Q: The target is the C-terminal domain-containing protein of the tRNA (adenine(58)-N(1))-methyltransferase catalytic subunit TRM61, from Thermoprotei.
Target sequence: MILVKSGIGPGSRVVEAGTGSGFLTAYLAHAVRPDGRVYSYELRPEFQEVARRNLSILGLDCFVTFKLKDIRDGIDEDDVDAVILDMPSPWAVVEHAYAKLRHGGSFVAFVPTVNQMERVALELRRRGFLDVEALELMAREYKVAPGETRPVTVSVTHTGFLVCARRP
Starting binder, a 74-residue minibinder: RTIRILQSLKLDDYLIVQFEFDGETYNLFATEDKSAVNTEDGEEVDLDVPVYMEGDDIVRLEVDGVPVRFRAAR
Each verdict on binding here is a prediction that rests on a modelled interface; structures and outcomes alike are computed, not measured.

Q: The first candidate changes the starting binder by F to M at position 29 (strand 3), T to R at position 31 and D to I at position 41 (both in loops). Do these substitutions favour or disfavour binding to the target?

A: They disfavour it, by a large predicted margin, so the start remains the running best. There, the binder's F29 touches the target's S21, G22, F23, N54 and L58, T31 rests on I57 and L58, and D41 lies against F47. The model finds no trustworthy placement for the candidate, so its new contacts can't be read. Losing F29's broad aromatic ring may contribute, but the three substitutions can't be separated.

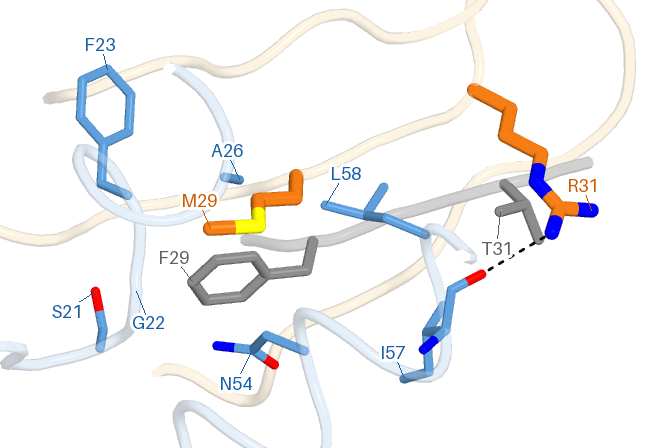
F to M at position 29 and T to R at position 31, with old side chains gray, new ones orange and target residues blue, among them F23, N54 and L58. The close-ups each come from a single predicted structure, whose polar contacts are dashed; the text goes by what most predictions agree on, which may be fewer bonds.

Q: Again from the start, take Y to Q at position 14 (strand 2), F to R at position 29 and N to Y at position 38 (strand 4). Do they render the binder less effective?

A: Yes, much less effective by prediction, and the running best stays put. In it, Y14 hydrogen-bonds to the target's H30 and also touches L58 and L60, while N38 hydrogen-bonds to N54. The candidate gets no reliable pose. One plausible factor is the charged R at position 29, where an aromatic ring had met F23 and L58, though any of the three could be to blame.

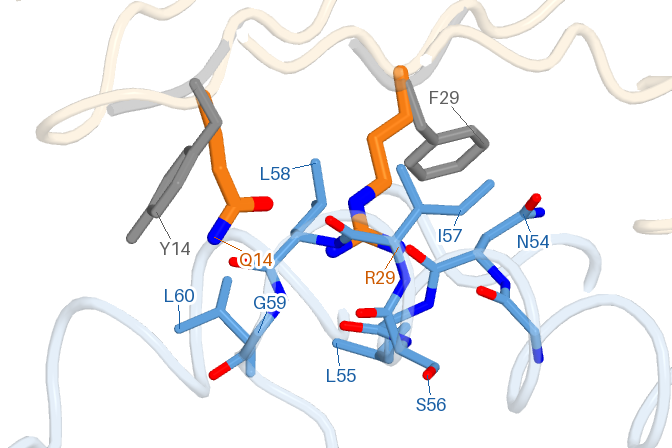
F to R at position 29 and Y to Q at position 14, laid onto the earlier design's pose, near the target's N54, L58 and L60.

Q: Still from the start: Y to K at position 14, with E to Y at position 43, in a loop. Briefly, what happens to binding?

A: It improves greatly in the prediction, and this candidate becomes the running best. K14 gives up the contacts with H30 but keeps L58 and L60, and its side chain hydrogen-bonds to the backbone of L58. It also sits near R33, a like charge that should count against it. Y43 makes no steady contact. Elsewhere, the binder's D12 gains a hydrogen bond to H30. The new hydrogen bonds may help, but the credit belongs to the pair.

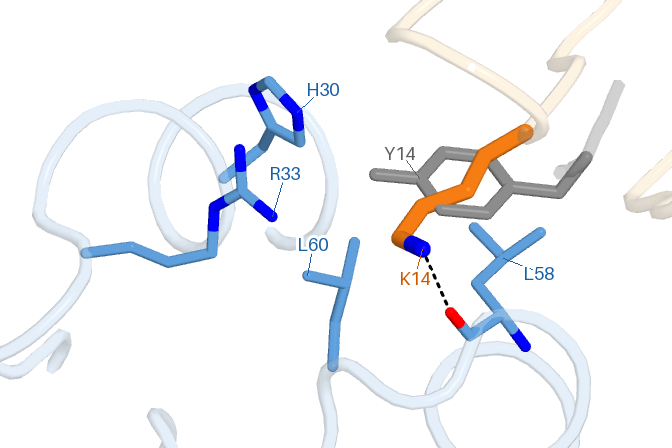
Y to K at position 14, near the target's H30, R33, L58 and L60.

Q: With K14 and Y43 carried forward, the next candidate has K to G at position 14, K to R at position 34 (a loop) and N to F at position 38. Does it associate more weakly or more strongly with the target?

A: More weakly, by a plain predicted margin, so it is dropped. G14 has no side chain to reach L60 or bond to L58. R34 still touches I57 but now lies near R53, a like charge. F38 covers S21, V50 and N54, yet loses N38's hydrogen bond to N54. The binder also shifts, and D12 loses its bond to H30. Lost polar contacts are a reasonable explanation, shared among the three substitutions.

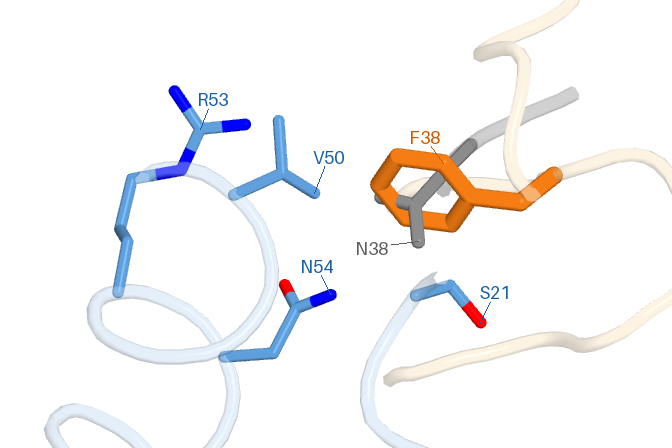
N to F at position 38, near the target's S21, V50, R53 and N54.

Q: On the same running best, try two neighbours in strand 2: L to F at position 15 and I to K at position 16. Is binding impaired?

A: Yes, severely, according to the prediction, and the running best holds. L15 has only a marginal contact with the target's L58, whereas I16 sits against F23 and L58. The candidate has no dependable pose. A charged K facing those nonpolar residues is a likely problem, though F15 may share the blame.

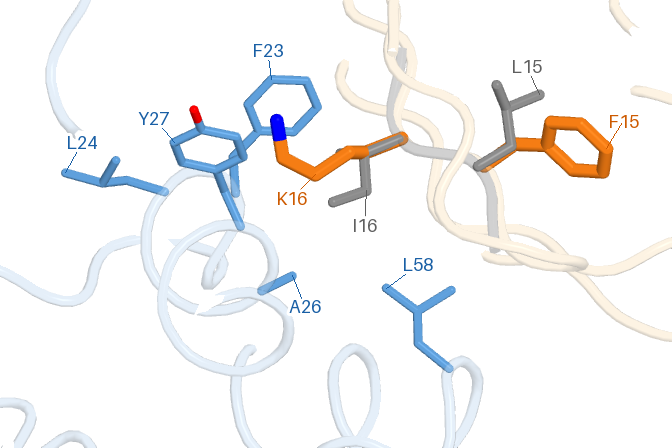
I to K at position 16 and L to F at position 15, near the target's F23, A26, Y27 and L58.

Q: Next, R to H at position 4 (strand 1) and K to F at position 14, on the same running best. Are these gain-of-affinity substitutions?

A: No, predicted affinity falls plainly, and the running best is unchanged. Position 4 has no steady target contact before or after. F14 covers H30, L58 and L60 and escapes the like charge of R33, but it cannot make K14's hydrogen bond to L58. I16 also loses its contact with L58. The missing hydrogen bond may outweigh the added nonpolar contact.

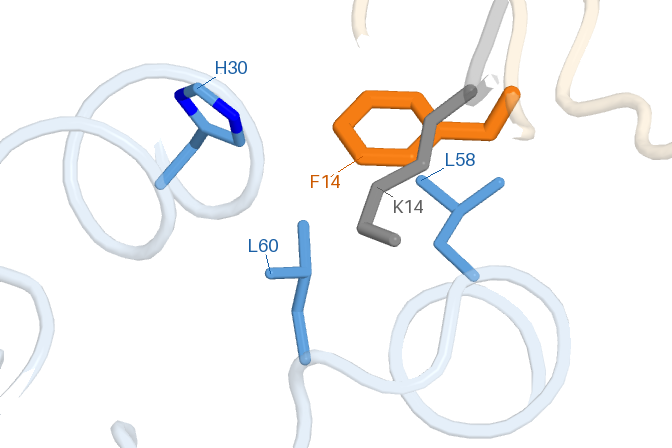
K to F at position 14, near the target's H30, L58 and L60.

Q: Now D to E at position 33 and E to D at position 44, both in loops, with P to R at position 50 in strand 5. Do they favour or disfavour binding?

A: They favour it, by a plain predicted margin, and all three are carried forward in a new running best. Positions 33 and 50 have no steady contact with the target before or after. At position 44, the shorter D loses contact with V50 but keeps the salt bridge with R53. The contacts don't explain the gain, and no single substitution can claim it.

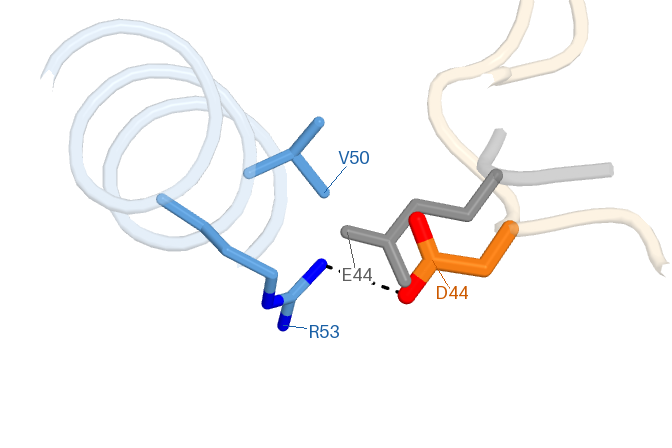
E to D at position 44, near the target's V50 and R53.

Q: From this updated running best, change L to T at position 9 and L to Q at position 11, both in strand 1, and A to V at position 36 in strand 4. Is the binder less effective?

A: Yes, far less effective by prediction, so the substitutions are discarded. L9 had touched F23 and Y27, but T9 reaches only Y27. L11 had touched Y27 and H30; Q11 keeps H30, with a hydrogen bond, and loses Y27. V36 gains contact with N54. Replacing two nonpolar side chains with polar ones probably weakens the grip on the aromatic residues, more than one hydrogen bond repays.

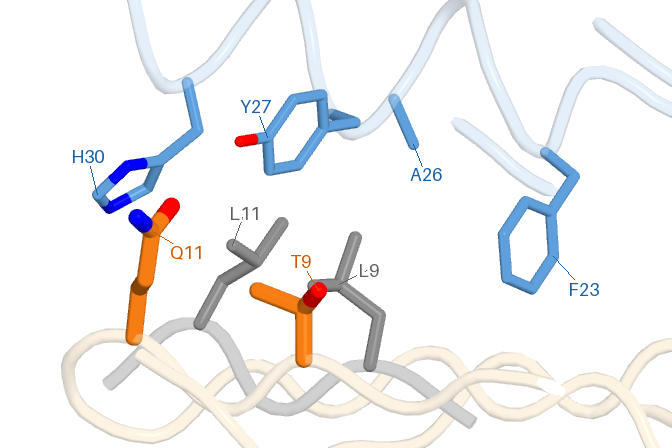
L to Q at position 11 and L to T at position 9, near the target's F23, A26, Y27 and H30.

Q: Briefly, K to P at position 14 and F to V at position 29: what about binding?

A: Strongly impaired in the prediction; the running best stays. K14 had been touching L58 and L60, and F29 had been spanning S21, G22, F23, N54 and L58. No credible pose emerges for the candidate. V is nonpolar like F but much smaller, so it probably leaves part of that surface uncovered. P14 also removes the lysine, and the two effects can't be told apart.

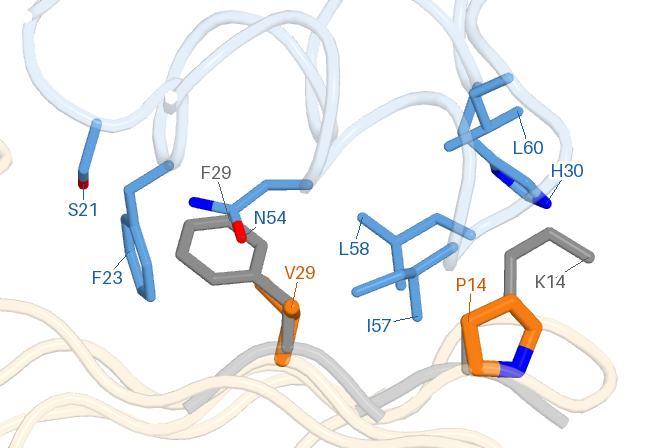
F to V at position 29 and K to P at position 14, near the target's F23, N54, L58 and L60.

Q: Consider I to F at position 16 and A to P at position 30, in strand 3. Does this candidate bind more weakly or more strongly than the running best?

A: Much more weakly, the prediction says, and it goes no further. F16 keeps F23 and L58 and adds N54, while P30 loses A30's marginal contacts with I57 and L58. The whole binder shifts: L11 trades Y27 for A26, and K14 loses L60. The larger ring at position 16 may not fit without that shift, but P30 could equally be responsible.

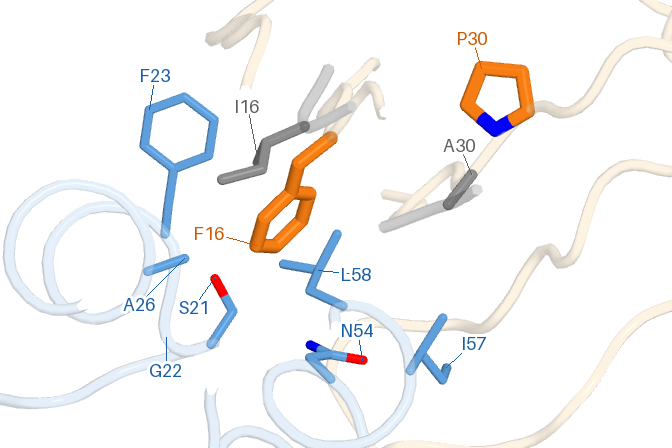
I to F at position 16 and A to P at position 30, near the target's F23, N54, I57 and L58.

Q: Is binding impaired by D to Y at position 12, in a loop, together with F to S at position 29?

A: Yes, heavily impaired by prediction, and the running best is kept. D12 had a hydrogen bond to H30 and a salt bridge with R33. Y12 hydrogen-bonds to both and also touches L60, but carries no negative charge to pair with R33. S29 keeps only faint contact with N54 and I57, and the pose shifts. The small, polar S where F29 had been is a likely weakness, though the test doesn't isolate it.

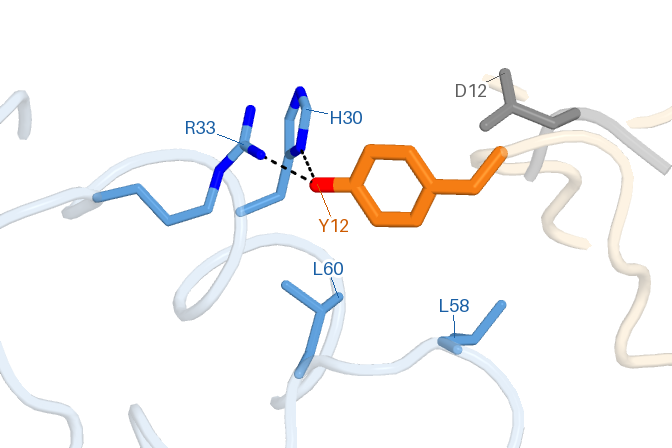
D to Y at position 12, with the old binder laid onto the new pose, near the target's H30, R33, L58 and L60.

Q: Are L to V at position 11 and I to Y at position 16 gain-of-affinity substitutions?

A: No, they are predicted to reduce affinity greatly, so neither is kept. V11 still touches H30 but loses Y27, as expected of a shorter side chain. Y16 holds F23 and L58 and adds A26, yet the binder shifts and D12 loses its salt bridge with R33. Extra contact at position 16 evidently doesn't rescue the pair.

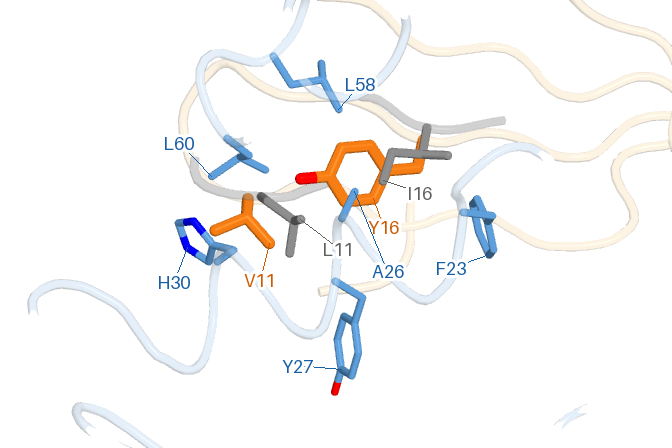
I to Y at position 16 and L to V at position 11, near the target's F23, Y27, H30 and L58.

Q: What of Q to S at position 7, in strand 1, and F to L at position 29? Do they favour or disfavour binding?

A: They disfavour it, again by a large predicted margin, and the running best stands. S7 barely reaches F23, which Q7 had covered. L29 keeps N54 and L58 and adds I57, but loses S21, G22 and F23. L is nonpolar but lacks the aromatic ring, which may be why that end of the patch is left open; S7 may add to the loss.

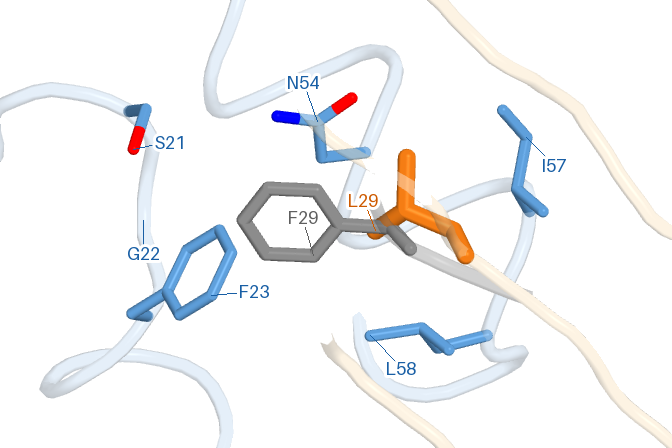
F to L at position 29, near the target's S21, G22, F23, N54 and L58.

Q: Does the running best become less effective with D to K at position 12 and A to L at position 36?

A: No; the two are predicted to be about equally effective, so the running best isn't replaced. K12 loses the bond to H30 and swaps a salt bridge with R33 for a like charge nearby. L36 gains firm contact with R53, N54 and I57, where A36 had little. The new nonpolar contact may offset the lost charge pairing, though the pair doesn't prove it.

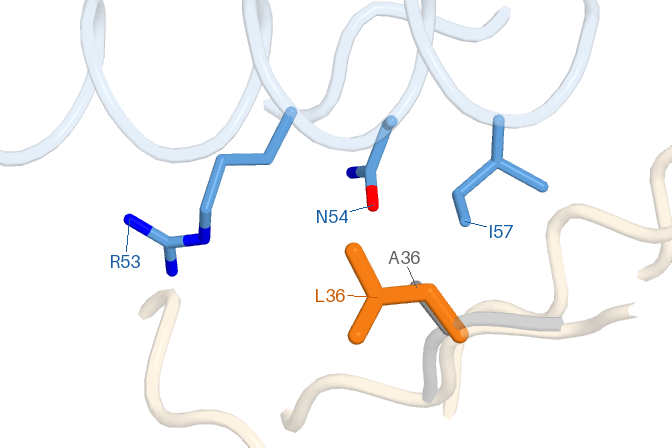
A to L at position 36, near the target's R53, N54 and I57.

Q: Briefly, V to G at position 17 (strand 2) and E to P at position 40 (a loop): how does binding fare?

A: It improves plainly in the prediction, and both substitutions enter a new running best. Position 17 is only marginally in contact with F23 either way. E40 had no steady contact, whereas P40's backbone hydrogen-bonds with S21. I16 trades L58 for Y27, and N27 gains F23. The new bonds at S21 are a plausible source of the gain, but G17 can't be excluded.

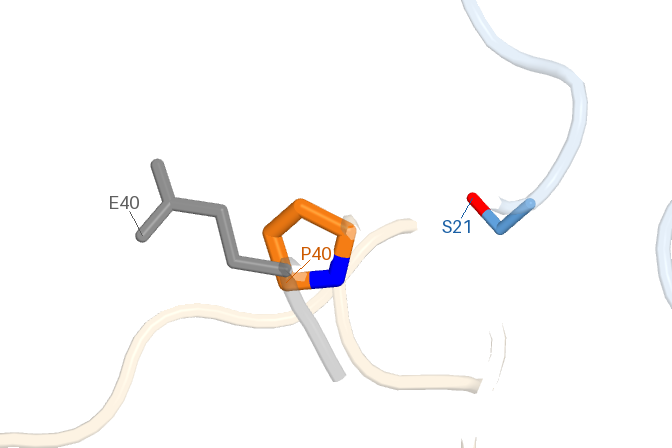
E to P at position 40, with the old binder laid onto the new pose, near the target's S21.

Q: On that running best, put L to M at position 11 and Q to K at position 18, in strand 2. Is the association with the target weakened or strengthened?

A: Weakened, and by a wide predicted margin; the running best survives. L11 had touched Y27 and H30, and Q18 had only brushed F23. The model offers no pose worth trusting. M is nonpolar and close to L in size, so the contacts don't explain the collapse; the charge added at position 18 may matter.

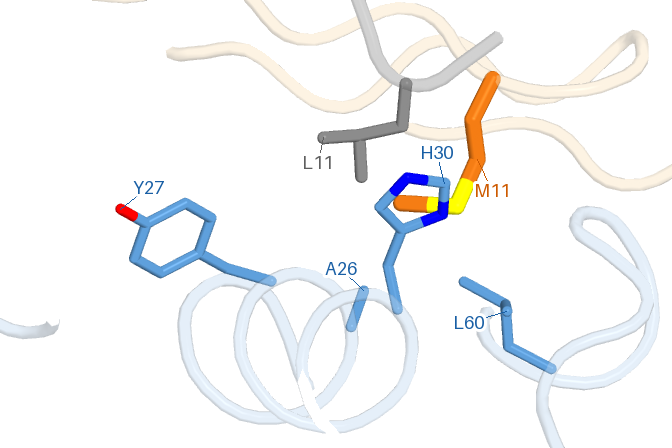
L to M at position 11, laid onto the earlier design's pose, near the target's A26, Y27, H30 and L60.

Q: Which candidate is the overall best, and how does it differ from the start?

A: The one that brought in G17 and P40. It also carries K14, E33, Y43, D44 and R50, and is predicted to bind far better than the start, with a confidently modelled interface.
Final sequence: RTIRILQSLKLDDKLIGQFEFDGETYNLFATEEKSAVNTPDGYDVDLDVRVYMEGDDIVRLEVDGVPVRFRAAR

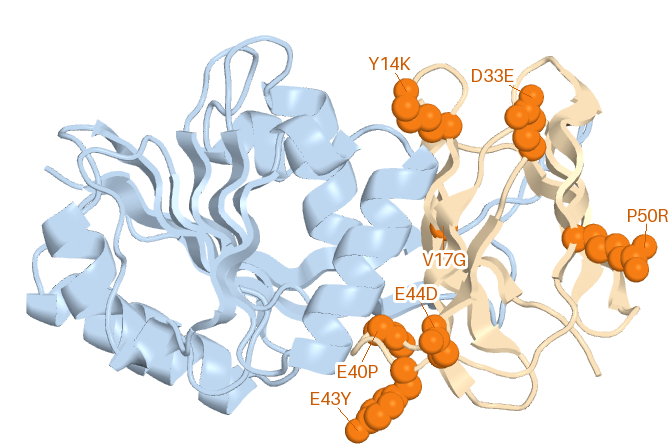
The whole final complex, with the target pale blue, the binder pale orange and the side chains that differ from the start shown as orange spheres.

Q: What, then, does this target want from a binder?

A: The predictions favor a nonpolar core on the binder's strands, facing the target's F23, Y27, H30 and L58. F29 is its broadest contact: M, R, V, S and L all accompany large losses there, so keep the aromatic ring. Keep I at position 16, where K, F and Y all fare badly, and L at positions 9 and 11. Every one of these tests included other substitutions, so the lessons are strong hints, not proof.

Around that core, polar groups suit particular spots. N38 hydrogen-bonds to N54, and both aromatic replacements there come with losses. K14 is favored over the Y, G, F and P tried, despite its proximity to R33. An acid at position 44 pairs with R53. D12 pairs with R33, yet K12 is tolerated alongside L36, so that acid looks helpful rather than essential. P40 offers backbone hydrogen bonds to S21.

What to avoid is charge or small polar side chains in the nonpolar core, and extra bulk at position 16 simply because it adds contacts.